# Fitting a minibinder to a flavodoxin domain

Exposed aromatic and aliphatic side chains offer a binder little to hydrogen-bond with, so they must be shielded from water by a nonpolar surface of matching shape. That was the problem posed by a helical patch on the flavodoxin domain-containing protein from Caldisericum exile. Every structure and binding effect described here was predicted by computation, not measured.

Target sequence: MNEIAVYFSGTGKNKLLGEAIKEIRDCKILEIKDNLKRNFFRDAFYTIIGKVVDIEPSTFDFDEFEKVFILTPIWASNIPFPMRSFIVKNRNALINKEIIFVSSSGFGERNKSVLTKLNEILGSVVEKALFVKEADVNSGKYRELLEKFLNEL

Starting minibinder, 64 residues: MKITKKQFKQFVDVLLDMYLKENGIDTELKEKFKKENPEFMKKLEKKAKEFLRDVMGVDDETLN

Predicted starting complex, target first:
Amino acid sequence: MNEIAVYFSGTGKNKLLGEAIKEIRDCKILEIKDNLKRNFFRDAFYTIIGKVVDIEPSTFDFDEFEKVFILTPIWASNIPFPMRSFIVKNRNALINKEIIFVSSSGFGERNKSVLTKLNEILGSVVEKALFVKEADVNSGKYRELLEKFLNEL
Amino acid sequence: MKITKKQFKQFVDVLLDMYLKENGIDTELKEKFKKENPEFMKKLEKKAKEFLRDVMGVDDETLN
Repeated sequence: MNEIAVYFSGTGKNKLLGEAIKEIRDCKILEIKDNLKRNFFRDAFYTIIGKVVDIEPSTFDFDEFEKVFILTPIWASNIPFPMRSFIVKNRNALINKEIIFVSSSGFGERNKSVLTKLNEILGSVVEKALFVKEADVNSGKYRELLEKFLNEL
Repeated sequence: MKITKKQFKQFVDVLLDMYLKENGIDTELKEKFKKENPEFMKKLEKKAKEFLRDVMGVDDETLN
């Protein structure tokens, strides 16, 4: 009821994670769209430099939510520029919310670096995160991992 | 547009990762590849500068 899943997805894997959270939590869901054609070099460059671009406006009033799940792939060991754009444009509304990070790009040392960058963008510390390996998304195991993670919140 | 030297090197590193993946070279060998192929790395950096200048509009100062 007072929860929303906000996702950005390049290959569809983080969409699957967001849809599963919506089912398990019975929450709202929002896709972030920058409406740009995917281009590997531009996307990497924009992500590296922290470019902020226009994104489709949200139809939701974020004051309605107490908890926000942020779901995104990891690009160039960083938060993809479309998700950065969402966070920057909505920072005032997000700063007082409980933020939970979920990503299909699970890997060790890079996970810590990405969370540090996410915290810098948000201006607060994200304490709860789940990184899901692409193999676990492909096999369907992600559902079990999500249920366990979500029950421990 | 200006970028930092760190951002430029990050971009070059992304280009190298893509090259290694496309040619079936194990990414654990990346540092060895760089040491053994200095002329390739010079060409890769030049290509990165050209792309950033010509396509992304990065200032020549930053790339020189």

The binder's first helix lay against target Phe40, Phe41, Phe45, Ile48, Ile49 and Ala76, while its third helix covered target Phe41, Arg42 and Phe45. Each mutant was made from the best binder so far, the incumbent, and compared with it.

## The nonpolar core and its border

The first mutant combined Gln10Asn and Leu52Asn. Binder Gln10 had rested on target Ile48, and Leu52 on target Phe45. Modeling suggested that, upon these mutations, the binder lost affinity for the target. No reliable pose emerged. A short, polar asparagine was probably poor cover for either nonpolar partner.

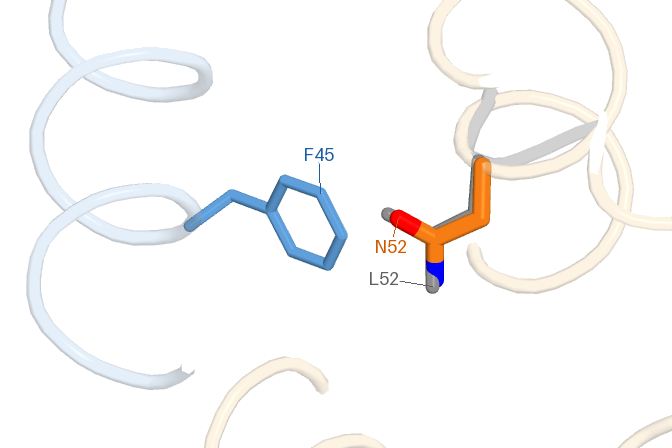
Leu52Asn laid onto the earlier design's pose near target Phe45, with the old side chain gray, the new one orange and the target's residues blue. Dashes in these pictures mark polar contacts in a single prediction; the text counts only contacts that most of the models share.

Val14Phe and Leu15Ile changed a valine touching target Phe40 and Ala76 and a leucine touching target Phe41. It seemed from the prediction that this mutant bound less strongly than the incumbent. Its placement was uncertain. Both positions stayed hydrophobic, so size or branching was the likelier trouble.

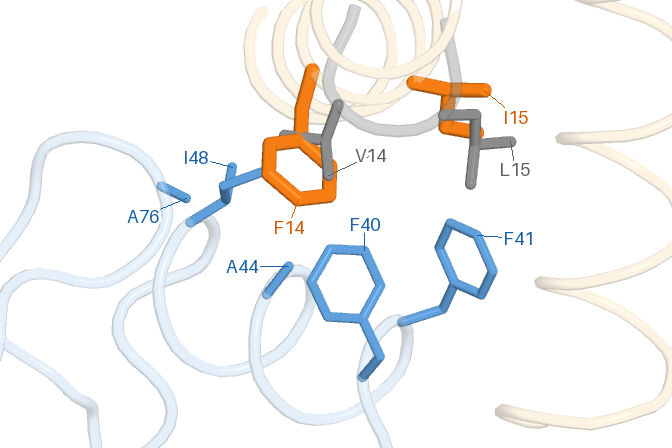
Val14Phe and Leu15Ile with target Phe40, Phe41, Ala44, Ile48 and Ala76.

In the third helix, Phe51Tyr and Leu52Phe replaced residues lying against target Phe41 and Phe45, respectively. In terms of predicted binding, the pair made the binder far inferior to the incumbent. No dependable complex was found. Two enlarged neighbors may have crowded the target's rings.

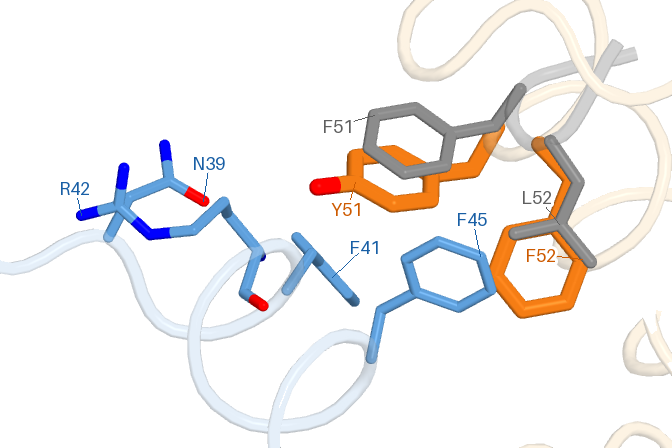
Phe51Tyr and Leu52Phe with target Asn39, Phe41, Arg42 and Phe45.

Phe11Tyr added a hydroxyl to the ring contacting target Phe45 and Ile48, while Leu15Phe enlarged the residue on target Phe41. Per the model, binding moved downward relative to the incumbent. The new contacts could not be established, but a buried hydroxyl or excess bulk could have disturbed the fit.

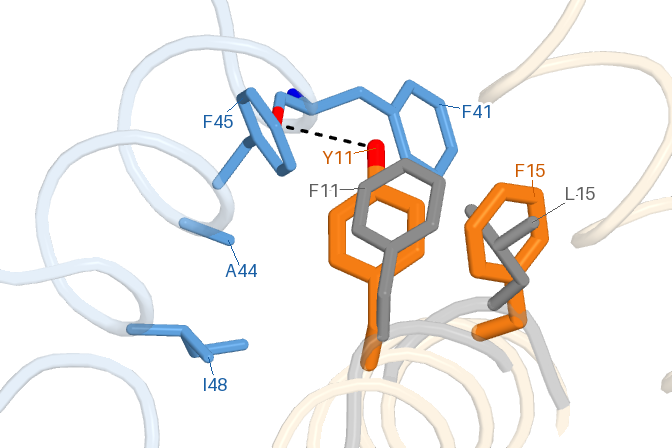
Phe11Tyr and Leu15Phe with target Phe41, Ala44, Phe45 and Ile48.

Met18Ile was paired with Phe51Tyr. Binder Met18 had spanned target Phe40 and Phe41, and binder Phe51 had also met the latter. Modeling suggested that the binder retained its affinity, and the starting design remained the incumbent. Both new residues kept the same partners. This tolerance of tyrosine cast suspicion on Leu52Phe in the earlier pairing, without isolating it.

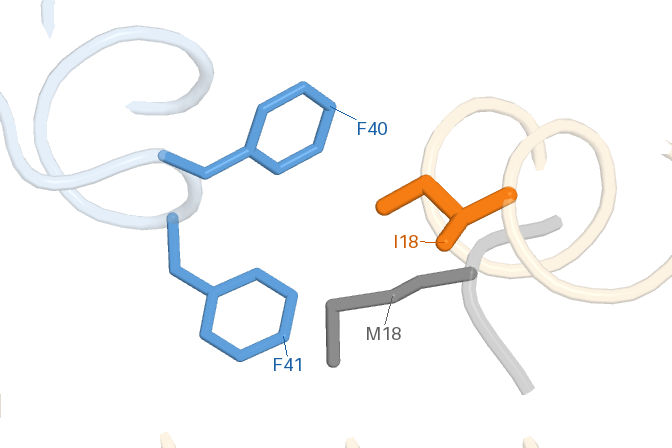
Met18Ile beside target Phe40 and Phe41.

Gln7Ile and Phe11Trp altered a glutamine lying across target Ile48 and Ile49 and the ring against target Phe45 and Ile48. This mutant seemed, in the model, to bind less strongly than the incumbent. It had no trustworthy pose. The indole may have been too large, or the isoleucine a poor substitute for flexible glutamine.

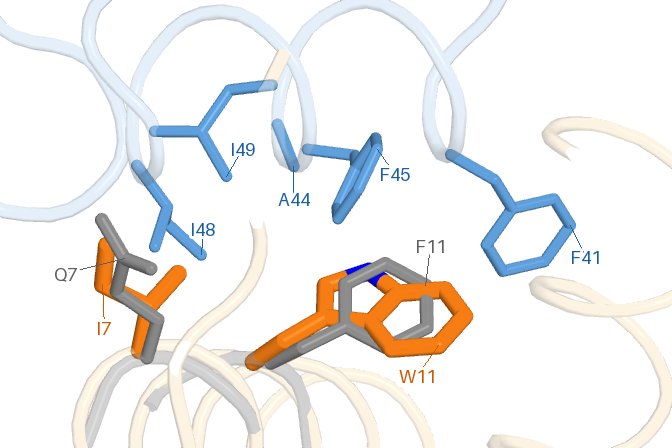
Phe11Trp and Gln7Ile laid onto the earlier design's pose, with target Phe41, Ala44, Phe45, Ile48 and Ile49.

Next came Val14Ile, at the contact with target Phe40 and Ala76, and Phe51Met, at the contact with target Phe41. For binding the target, the pair was predicted to make the binder inferior to the incumbent. The geometry stayed unresolved. Loss of an aromatic contact was one plausible cause, though the two mutations could not be separated.

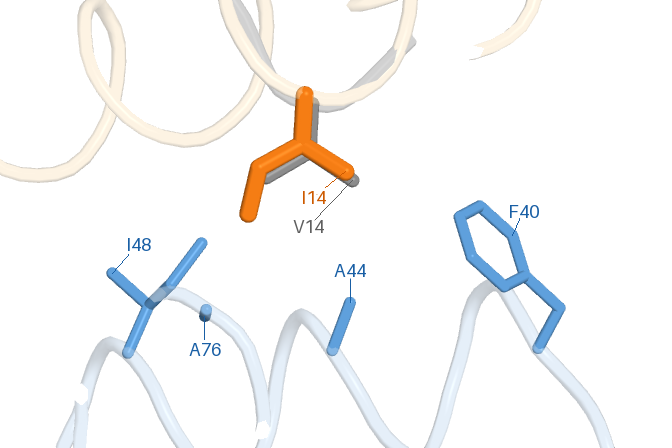
Val14Ile with target Phe40, Ala44, Ile48 and Ala76.

Asp17Glu lengthened an acid that had no lasting target contact, and Phe51Trp enlarged the ring against target Phe41. Per the model, binding moved upward, and this mutant became the incumbent, carrying both mutations forward. Binder Glu17 formed a salt bridge with target Arg110, and Trp51 stayed against target Phe41. The acid's longer reach, the indole's broader face, or both may have helped.

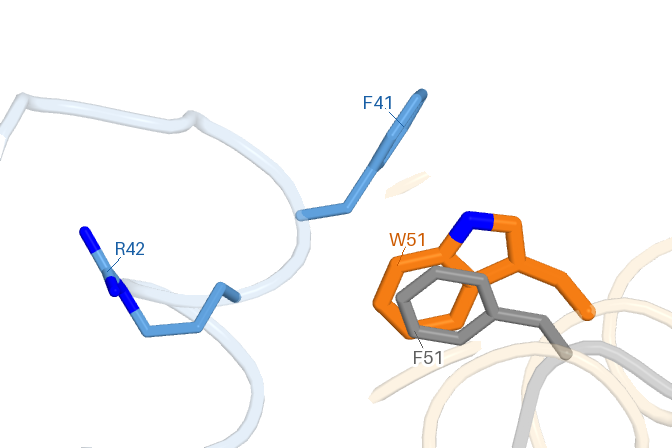
Phe51Trp beside target Phe41 and Arg42.

Gln10Glu put a charge on the residue touching target Ile48, while Trp51Phe restored the original ring at target Phe41. Modeling suggested that the binder lost a great deal of affinity. No pose could be assigned with confidence. A carboxylate beside a nonpolar side chain may have been costly, as may the smaller ring.

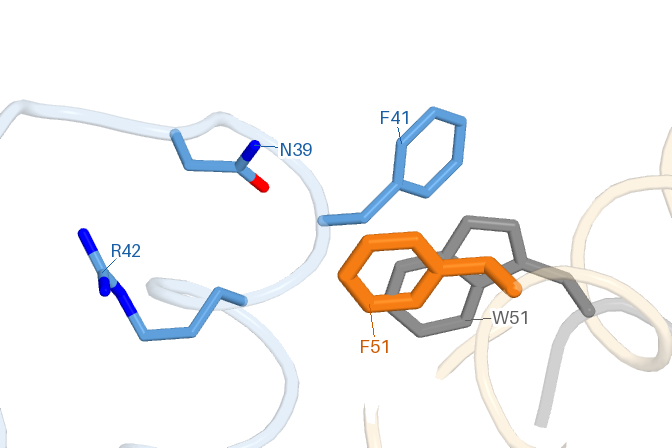
Trp51Phe with target Asn39, Phe41 and Arg42.

## The rim and the binder's loops

Gln7Tyr replaced the glutamine on target Ile48 and Ile49, and Val58Ile enlarged a loop residue on target Phe45. It seemed from the prediction that this mutant bound far less strongly than the incumbent. Its arrangement on the target was unclear, so crowding at the rim was only a guess.

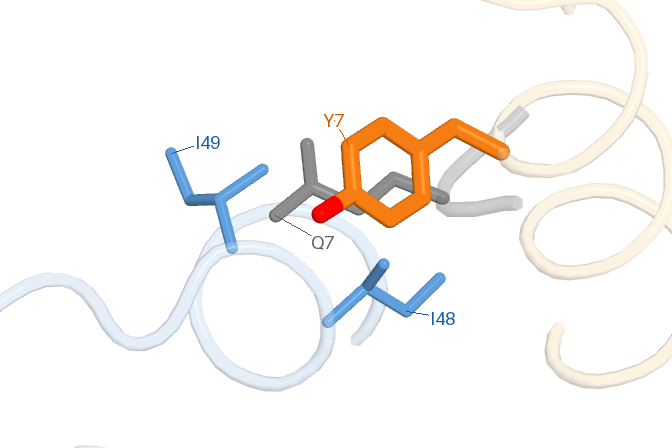
Gln7Tyr beside target Ile48 and Ile49.

Glu28Gly and Asp60Glu changed two loop acids, neither in persistent contact with the target. In terms of computed binding, they left the binder on par with the incumbent, and they were not kept. The replacements found no steady partners either, which probably explained the indifference.

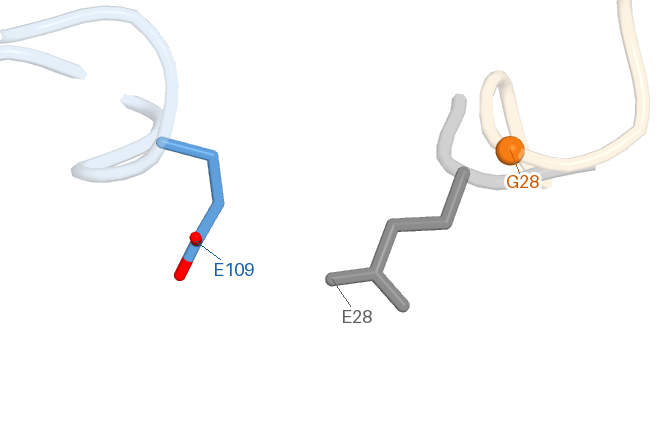
Glu28Gly, shown with target Glu109.

Gln7Lys altered the contact with target Ile48 and Ile49, alongside Asp13Glu at a position with no regular target partner. Per the model, binding moved sharply downward from the incumbent's level. The complex was too uncertain to read. A positive charge next to two isoleucines may have been unfavorable, although charge could not explain the other losses involving binder position 7.

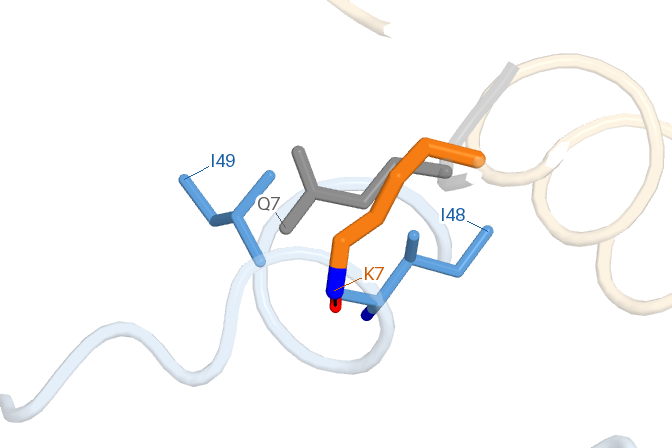
Gln7Lys beside target Ile48 and Ile49.

## The first helix and the target's Ala76 loop

Val14Ile returned, now with Met18Phe. Binder Val14 had touched target Phe40 and Ala76, and binder Met18 had touched target Phe40 and Phe41. Modeling suggested that the binder gained a great deal of affinity, and both mutations passed into the new incumbent.

The binder settled into a different pose. Its Ile14 met target Ala44, Thr47, Trp75 and Ala76, and its Phe18 met target Phe40, Asp43, Ala44 and Trp75. Binder Phe11 and Leu15 both reached target Ala44, and Leu15 also reached target Phe40. Meanwhile binder Ile3, Gln7 and Gln10 drew away from target Phe45, Ile49 and Ile48, respectively. The larger pair apparently filled the space between the target's helix and its Trp75 loop, outweighing the losses at the rim. Since Val14Ile had earlier appeared in a losing mutant, its value may have depended on its companions.

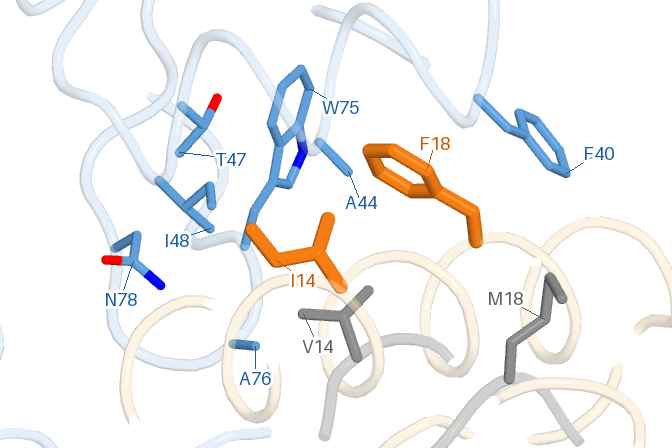
Val14Ile and Met18Phe with target Phe40, Ala44, Thr47, Ile48, Trp75, Ala76 and Asn78.

Gln10Lys and Asp13Glu followed. Binder Gln10 now only grazed target Ile48, Asn78 and Lys117, while binder Asp13 rested on target Ala76. This mutant seemed, by prediction, to bind much less strongly than the incumbent. Binder Lys10 contacted target Ile48 and Ala76 and hydrogen-bonded to target Ser77, but Glu13 had no stable partner.

The pose moved again. Binder Ile3 and Gln7 recovered their old contacts, Phe11 lost target Ala44, and Ile14 exchanged target Thr47 and Trp75 for Phe40. The added rim contacts probably came at the expense of more valuable core packing.

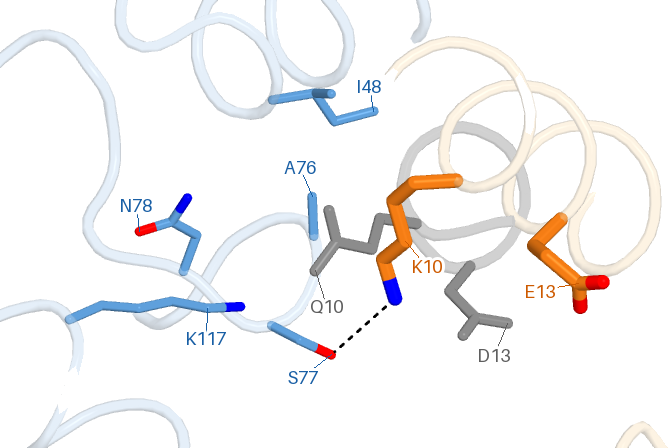
Gln10Lys and Asp13Glu with target Ile48, Ala76, Ser77, Asn78 and Lys117.

## The charged edge at target Lys133 and Glu134

Asp13Glu, at the contact with target Ala76, was then combined with Lys21Glu, which reversed the charge of a residue salt-bridged to target Glu134. In terms of predicted binding, the mutant was on par with the incumbent, which stayed in place. Binder Glu13 only brushed target Ala76, and Glu21 lay against target Thr11, near the like charge of target Glu134. Binder Glu28 lost its salt bridge to target Lys133, while binder Thr27 gained a backbone hydrogen bond to target Glu134. Either the new contacts compensated or the bridges were worth little.

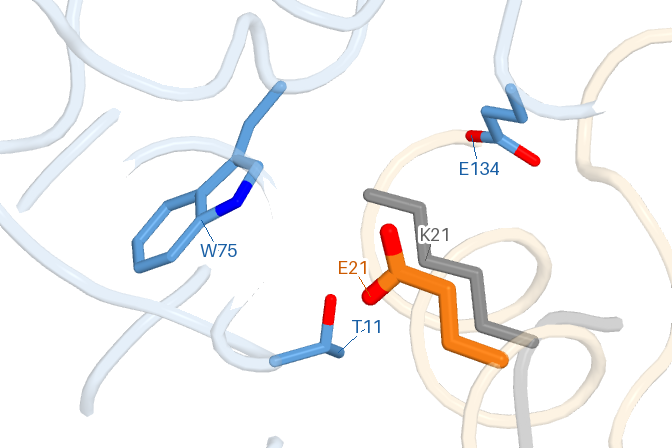
Lys21Glu with target Thr11, Trp75 and Glu134.

Glu28Ala removed the acid that lay against target Lys133 and formed a salt bridge with it, and Glu61Asp shortened a loop residue with no steady partner. Per the model, binding moved neither up nor down, and the incumbent was kept. Binder Ala28 touched target Phe107, while Asp61 remained unengaged. A small nonpolar contact may have offset an ion pair already weakened by water.

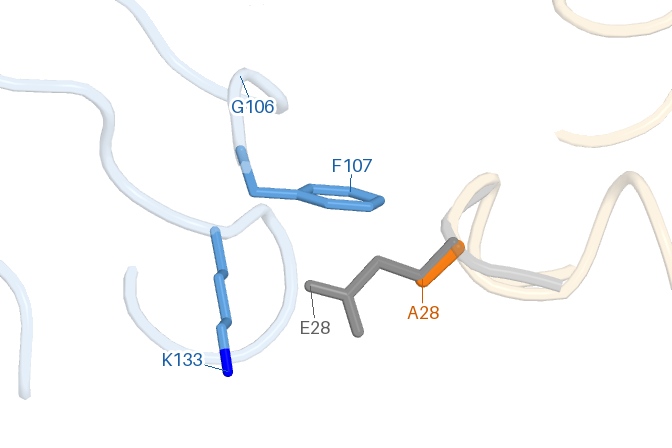
Glu28Ala with target Gly106, Phe107 and Lys133.

## The whole interface

The best design overall carried Val14Ile, Asp17Glu, Met18Phe and Phe51Trp. It was predicted to bind far better than the start, with a confidently modeled interface.

Final sequence: MKITKKQFKQFVDILLEFYLKENGIDTELKEKFKKENPEFMKKLEKKAKEWLRDVMGVDDETLN

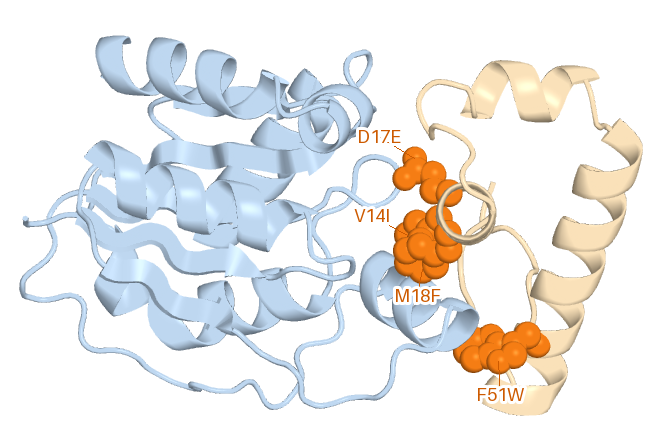
The final complex, with the target pale blue, the binder pale orange and the side chains that differ from the start as orange spheres.

The predictions favored a continuous hydrophobic face on the binder's first helix. Its Phe11, Ile14, Leu15 and Phe18 surrounded target Ala44, with the branched aliphatic residue at 14 and the aromatic ring at 18 together reaching target Trp75. On the third helix they favored a large aromatic residue, Trp51, against target Phe41, Arg42 and Phe45, while nonpolar binder Met1, Leu52, Met56 and Val58 also covered target Phe45. Trp51 arrived together with binder Glu17, which in the final pose hydrogen-bonded to the backbone of target Ala76 instead of pairing with target Arg110. The salt bridges from binder positions 21 and 28 appeared replaceable.

The predictions disfavored every mutant that altered binder Gln7, Gln10, Phe11, Leu15, Leu52 or Val58, although paired mutations left individual blame uncertain. They favored keeping those residues, avoiding new charges beside target Ile48, and preserving the close nonpolar fit around target Ala44 and Trp75 ahead of adding contacts at the rim.